Designing a nanobody against an OmpA family protein

The target, an OmpA family protein from Myxococcia: MNRVIRLGVLMLSFMAMNAACAAQGGPDEPEAPGSKNVYFDSAKYEPRGGEDYFELGRVAELMQHDESLHVLVVGHTDSVGSVESNRELAFKRASEIERILNDAVPAARPRTKVAFHGEERPTETNSTKEGRAKNRRVELYFYYLNEGEDEQAKLQSEFNGKLEFRANASASFGG

The starting nanobody, numbered sequentially along its chain: DVQLQASGGGSVQAGGSLRLSCVASQNISSASAVGWYRQVPGSQRERVALIFAKVIDYAGSVEGRFTISRDNAKNSIYLQMNNLKPEDSAVYYCRAVNFNDYWGQGTQVTVSS

Backbone model:
Amino acid sequence: MNRVIRLGVLMLSFMAMNAACAAQGGPDEPEAPGSKNVYFDSAKYEPRGGEDYFELGRVAELMQHDESLHVLVVGHTDSVGSVESNRELAFKRASEIERILNDAVPAARPRTKVAFHGEERPTETNSTKEGRAKNRRVELYFYYLNEGEDEQAKLQSEFNGKLEFRANASASFGG
Amino acid sequence: DVQLQASGGGSVQAGGSLRLSCVASQNISSASAVGWYRQVPGSQRERVALIFAKVIDYAGSVEGRFTISRDNAKNSIYLQMNNLKPEDSAVYYCRAVNFNDYWGQGTQVTVSS
Repeated sequence: MNRVIRLGVLMLSFMAMNAACAAQGGPDEPEAPGSKNVYFDSAKYEPRGGEDYFELGRVAELMQHDESLHVLVVGHTDSVGSVESNRELAFKRASEIERILNDAVPAARPRTKVAFHGEERPTETNSTKEGRAKNRRVELYFYYLNEGEDEQAKLQSEFNGKLEFRANASASFGG
Repeated sequence: DVQLQASGGGSVQAGGSLRLSCVASQNISSASAVGWYRQVPGSQRERVALIFAKVIDYAGSVEGRFTISRDNAKNSIYLQMNNLKPEDSAVYYCRAVNFNDYWGQGTQVTVSS
């Protein structure tokens, strides 16, 4: 799989989106810090607490320091429960992280976008307790937008697979 | 670079109170996550309390007895510790996180029976 790997390999782009020649923006695009994960207990949409809040603090500082930095907040679950209930839980998890970040950095509100996959993008096996715990997560992906760039097209092309966004959630869960 | 100086530790009888202070050498962003940890020799550091934006989170063992606060104008983080117990005896470390992870040098709290 050919993927784009930024020079700051330690803070790589979306979900191993590795296109060796893919443009991440312009030729002088600042390095994105890669991705971050925040974890959750079963059926909960508040973060576990503790260390996860310090990791969110790092994200908030990055967004406050760099006014051009966008973040995609993607909700996930393990496979326990129905697909539909897990889509809703994933959306709630991502929305809670969005709320916390925007409270910390109100100026980041227009640069924060919520998406979700529910249970459909596991990173570990759902057959073990440990694997399920690692799937119960929100992933935060950082990106920049070049002038004239279509944000939704960029995110769908760079983030593997179909993304469901807040508009999808309003049609499904809000009535 | 930010340096954190913790103070306010000491010896106290069970049931007593102490107030810890942590002063940063530079302005700490209001968006920073800040907290207090403690460590007993031979154990891992454990989180006691944190503040991030509107979130305040306590370890269950100290909830209701300890209060974390911050004063951004003074670059300071505080931990008010009431109704202290012998199991609260530890070295207490403040922490601030922005791009980097900054730790104070620690201040000893000793609670005798």

All structures and binding changes here are computed predictions for each variant, not measurements.

The first design combines S29E, F52S and R95F. In the starting binder, S29 in CDR1 hydrogen-bonds to target E61 and Q64, F52 in CDR2 rests against target Y53, L56, G57, A60, I100 and A104, and R95 in CDR3 pairs with target E51. When these substitutions are modeled, the complex is greatly destabilized. No reliable pose emerges. Lost nonpolar contact, a lost salt bridge and a new acid near E61 could all contribute.

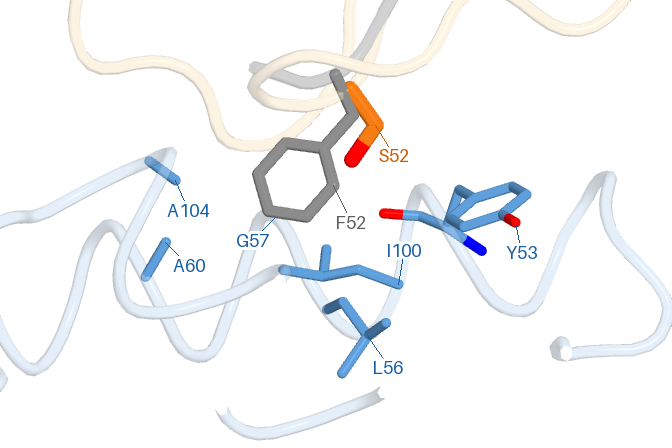
F52S on the earlier pose, with the old side chain gray, the new one orange, and target residues including Y53, L56 and I100 blue. These views use one predicted model apiece and draw its polar contacts as dashes; the text follows the consensus of the predictions, so the two can differ.

A33L enlarges a CDR1 alanine that lies against target F54. Here the substitution sharply lowers predicted binding. The binder cannot be placed with confidence, probably because leucine needs more room than this spot offers.

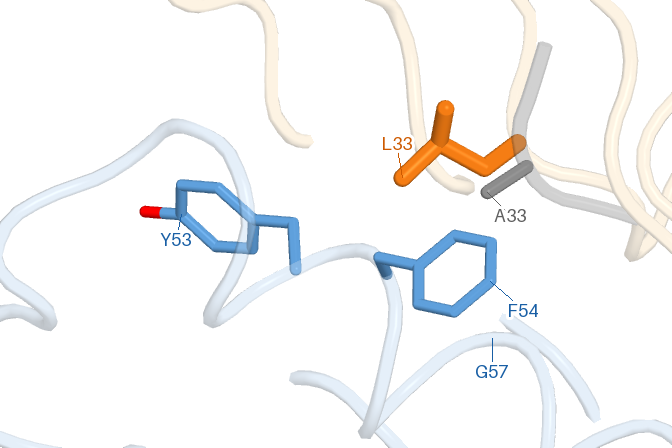
A33L beside target Y53, F54 and G57.

F52R replaces the binder's ring on the patch around target L56 and I100. It appears to impair modeled binding severely. The pose is uncertain, but a flexible, charged side chain is probably a poor match for this largely nonpolar surface.

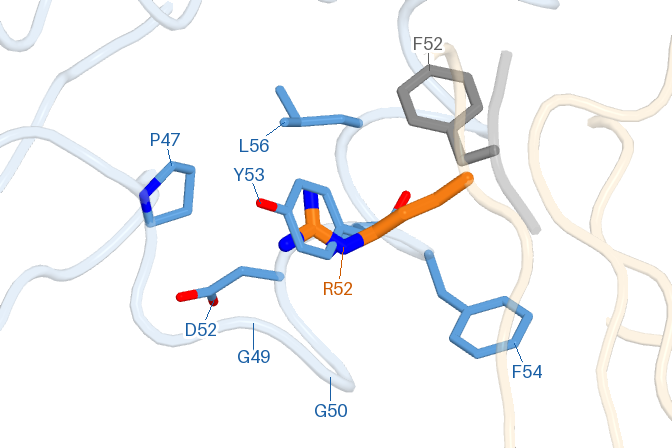
F52R on the earlier pose, near target D52, Y53, F54 and L56.

R95G removes the side chain that pairs with target E51 and leans on F54, close to the like-charged R58. This binder is predicted to underperform the best design so far. Glycine makes no lasting contact, suggesting that arginine's interactions outweigh any repulsion from R58.

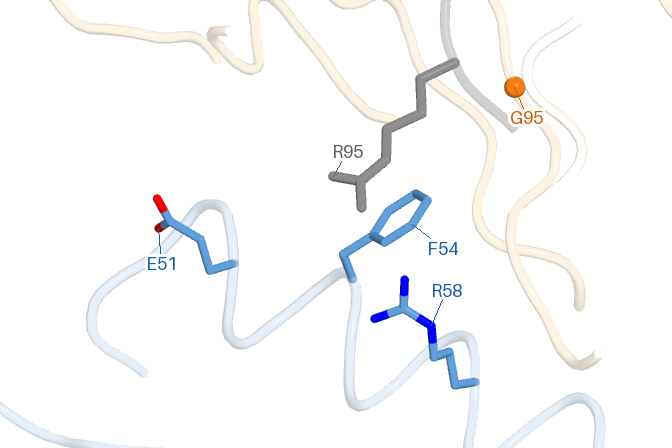
R95G with target E51, F54 and R58.

Next come S29R, A53I, R95K and F99V. Besides S29 and R95, these alter binder A53, against target D103 and A104, and F99, against target E61, L62 and H65. The variant is expected to bind about as well, so the starting design stays. R29 gains a salt bridge to E61 and I53 keeps alanine's partners, while K95 keeps F54 but loses E51, and V99 reaches only H65. Gains and losses may cancel.

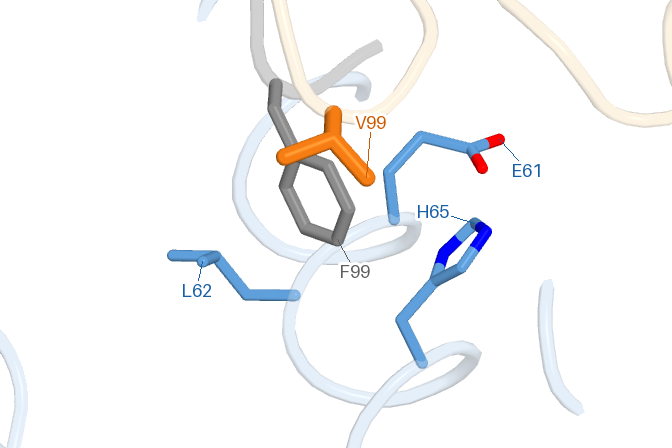
F99V with target E61, L62 and H65.

S29E, A31W, F52I and F99W alter the binder's contacts around target E61 and L56, along with A31, which only grazes target A60, Q64 and their neighbors. The modeled complex is strongly destabilized. With no dependable pose, crowding by the tryptophans, repulsion from E61 and loss of the F52 ring all remain possible causes.

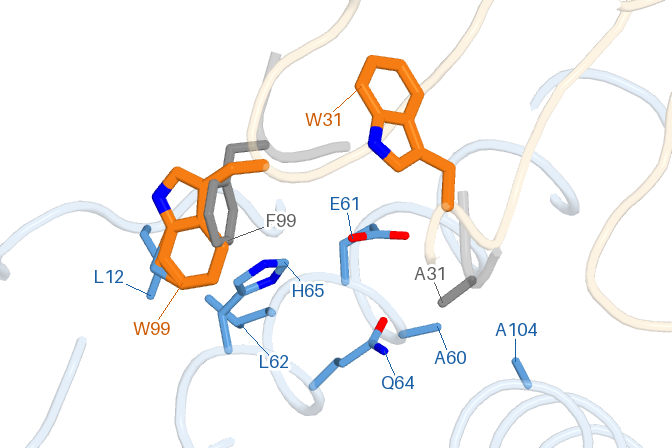
F99W and A31W near target A60, E61, L62, Q64 and H65.

G35W, A53M, K54N and R95F come together. Binder G35 brushes target F54, A53 touches target D103 and A104, and K54 and R95 pair with target D103 and E51. Here predicted binding falls steeply. The pose is unresolved, though trading away both salt bridges while adding bulk near F54 is plausibly costly.

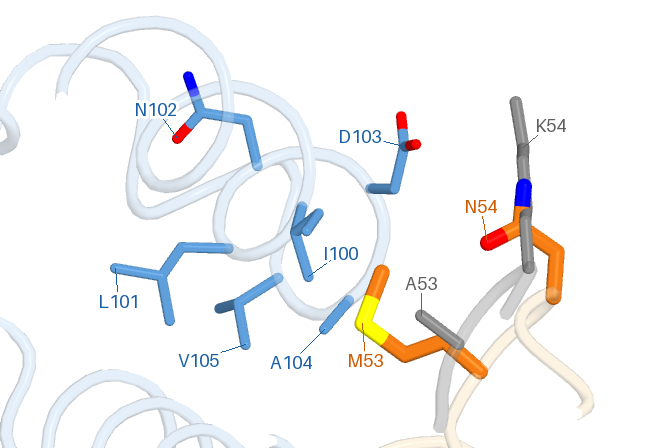
A53M and K54N on the earlier pose, near target D103 and A104.

L50V shortens a CDR2 leucine that touches target G50, Y53 and F54. It appears to enhance modeled binding, and this becomes the best design so far. Valine keeps only F54, binder D57 gains contact with target Y53, and binder S32 loses its hydrogen bond to E61. The smaller side chain may let CDR2 settle more comfortably, although the contacts alone do not explain the gain.

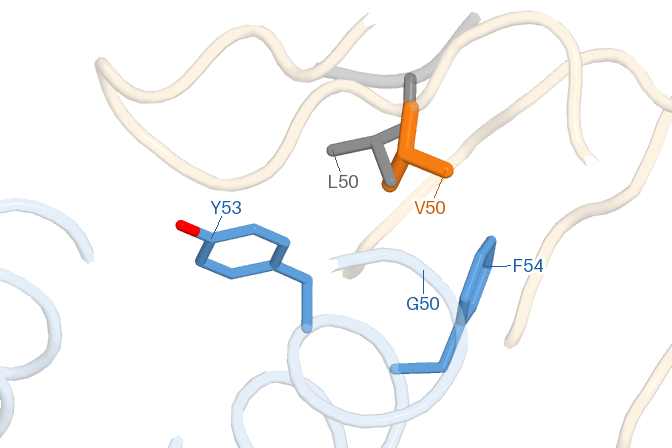
L50V with target G50, Y53 and F54.

To this V50 binder are added A33S, V34M and F99H. A33 lies against target F54, V34 skims it, and F99 meets target E61, L62 and H65. The result is predicted to fall far short of the best design so far. S33 hydrogen-bonds to the target backbone at Y53 and G57, and H99 hydrogen-bonds to E61 but leaves L62 and H65. Binder A53 and K54 lose their close contact with D103. The new polar bonds may not repay the lost packing.

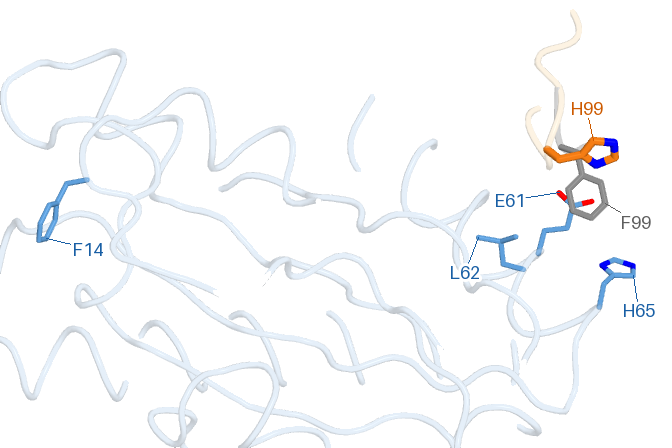
F99H near target E61, L62 and H65.

S32Y enlarges a CDR1 serine that now simply rests against target E61. The variant is predicted to bind much worse. Tyrosine spreads over target G57, A60, E61, Q64, A104 and V105 and hydrogen-bonds to Q64, while binder S29 loses its bond to Q64, and A53 and K54 ease away from D103. The ring may disturb its neighbors in this setting.

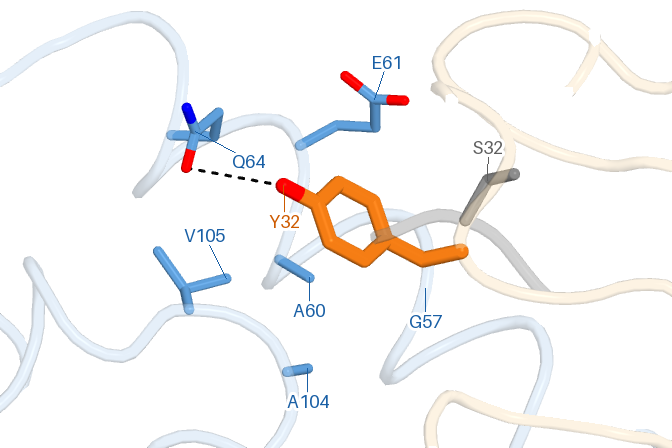
S32Y with target G57, A60, E61, Q64, A104 and V105.

S32Y is now joined by A31L, A53N and N98D. Binder S32 touches target E61, A31 grazes the surface around target A60 and Q64, A53 meets target D103 and A104, and N98 brushes E61. When these are modeled, the complex is stabilized, and all four are carried forward. Y32 makes much the same contacts as before, apart from G57. L31 only skims E61, N53 keeps A104, and D98 rests against E61. Since tyrosine alone was harmful, its companions may help accommodate it, but none can be singled out.

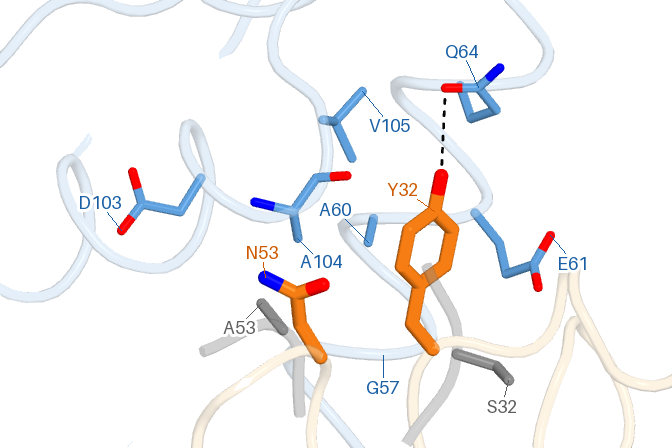
S32Y and A53N near target A60, E61, Q64, D103 and A104.

D101F replaces the CDR3 aspartate that forms a salt bridge with target R58. Here predicted binding holds steady, and the substitution is not kept. The ring lies against target F54 and R58, so packing apparently compensates for the lost charge pair.

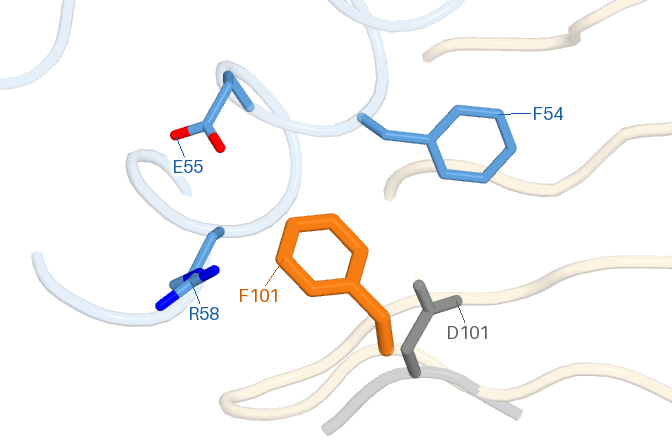
D101F with target F54, E55 and R58.

A33L, F52H, F99W and D101N alter the binder's contacts with target F54, the L56 patch, E61 and L62, and R58, respectively. Together they appear to impair modeled binding greatly. No trustworthy pose results. A33L was very damaging alone in the starting binder and may be enough to account for this.

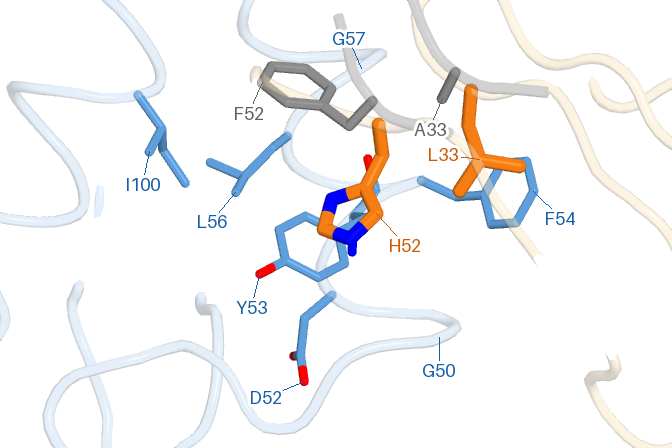
F52H and A33L on the earlier pose, near target Y53, F54, L56 and G57.

The next design carries S30H, Y32F, V50L and D57L. Binder S30 skims target E61, Y32 hydrogen-bonds to target Q64, V50 touches target F54, and D57 bonds to the backbone of target G50. This binder underperforms the best design so far in the prediction. H30 makes only glancing contact, and F32 keeps the ring's packing, but the hydrogen bonds from positions 32 and 57 are gone. Those losses may matter, as may the return of leucine at 50, which was less favorable earlier.

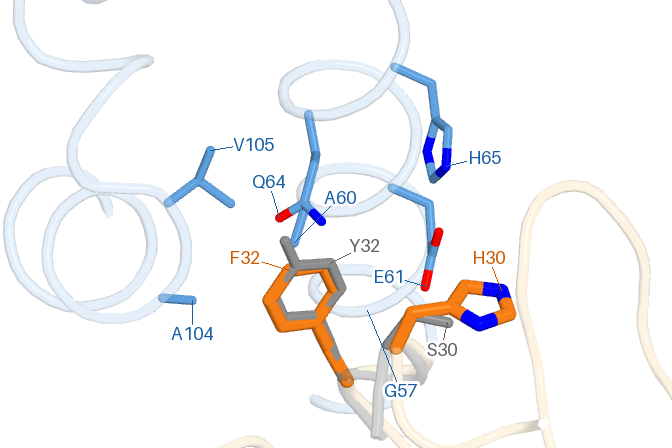
Y32F and S30H near target A60, E61, Q64 and H65.

Y32H, F52V and F99H change the binder's rings at target Q64, L56 and L62, respectively. The variant is expected to bind far worse. Its placement is unreliable, perhaps because smaller or more polar side chains cover these surfaces poorly.

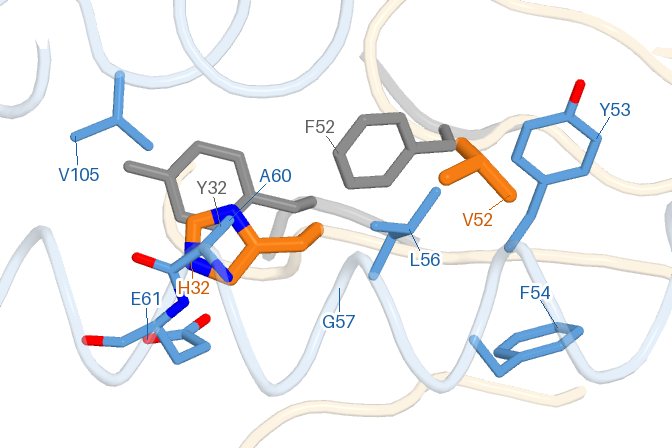
Y32H and F52V on the earlier pose, near target Y53, L56, A60 and E61.

L31K, V97N and F99Y follow. Binder L31 grazes target E61, V97 lies against target F54 and R58, and F99 meets target E61 and L62. The modeled complex is stabilized, and all three are kept. N97 hydrogen-bonds to the backbone of F54 and touches G57, Y99 lies against R58 and L62, and K31 has no persistent partner. A better CDR3 fit along the target helix is a plausible reason, even with binder D98 now near the like-charged E61.

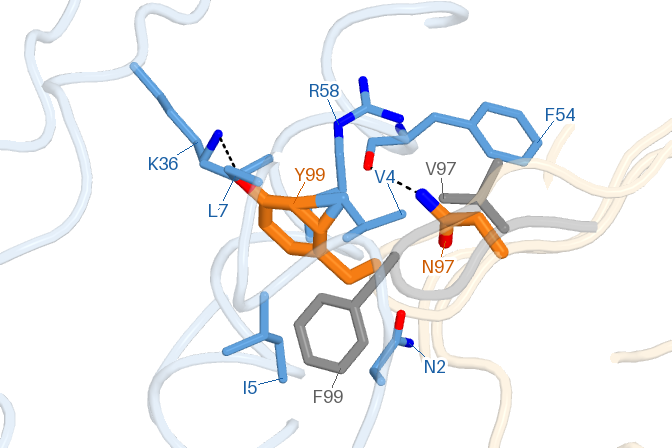
F99Y and V97N, with target residues including K36, F54 and R58.

S30D, D57S and D98G alter binder S30 and D98, both near target E61, and D57, which touches target G49 and Y53 and bonds to the G50 backbone. Here predicted binding drops sharply. S57 preserves those contacts and binder K31 gains a salt bridge to E61, but D30 and G98 contribute little and Y99 leaves R58. Glycine may loosen CDR3, though the contacts do not clearly explain so large a loss.

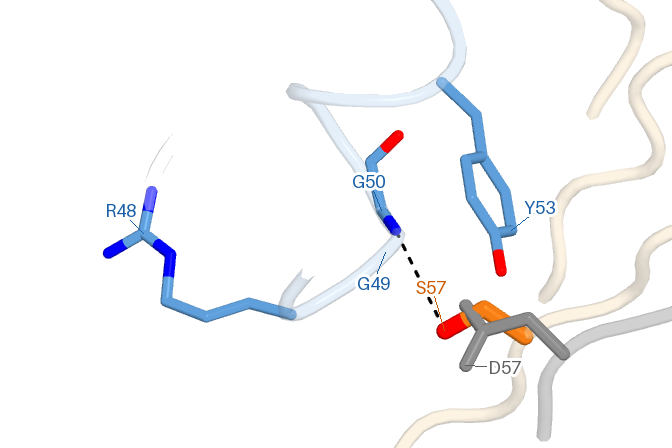
D57S with target R48, G49, G50 and Y53.

Y32Q, N53D, D57S and R95Q alter the binder's contacts with target Q64, A104, G50 and E51, respectively. They appear to impair modeled binding severely. No convincing pose is found. Losing the tyrosine ring and the E51 salt bridge, or placing an acid near target D103, could each be responsible.

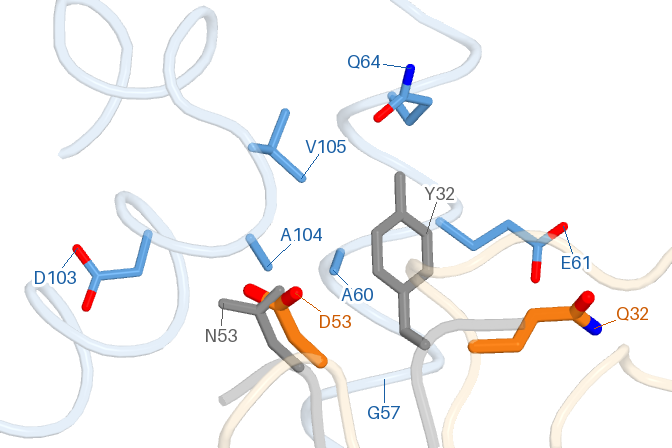
Y32Q and N53D near target E61, Q64, D103 and A104.

The best design overall carries A31K, S32Y, L50V, A53N, V97N, N98D and F99Y. It has a confidently modeled interface and is predicted to bind far better than the start.

Its sequence: DVQLQASGGGSVQAGGSLRLSCVASQNISSKYAVGWYRQVPGSQRERVAVIFNKVIDYAGSVEGRFTISRDNAKNSIYLQMNNLKPEDSAVYYCRANDYNDYWGQGTQVTVSS

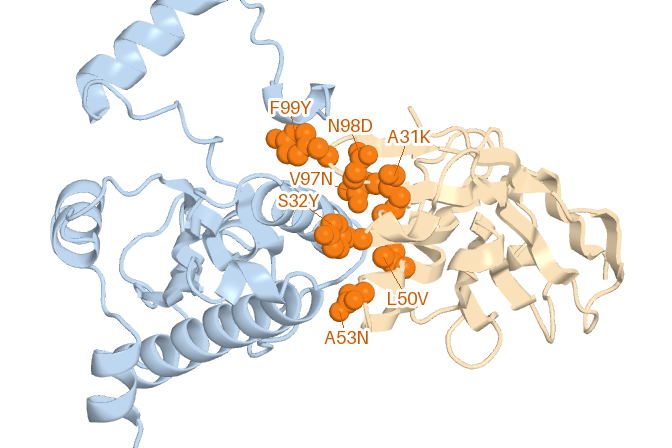
The final complex, with the target pale blue, the binder pale orange, and side chains that differ from the start as orange spheres.

The predictions favor a binder that fits closely along the target helix from E51 to Q64 and reaches I100 and A104. They favor phenylalanine at binder position 52 for the nonpolar patch, with small alanine at 33 and valine at 50 against target F54. Arginine at 95 pairs with target E51, as framework Y37 does through a hydrogen bond, and aspartate at 57 bonds to the target's G50 backbone. Tyrosine at 32 belongs with its accompanying substitutions, and N97 and Y99 are favored as part of a set. Position 101 accepts either aspartate or phenylalanine against target R58. The predictions argue against bulk at 33, stripping the side chain from 95, and replacing F52, since every design that did so fared far worse with F52 changed. They also warn that added contacts alone do not ensure a better fit.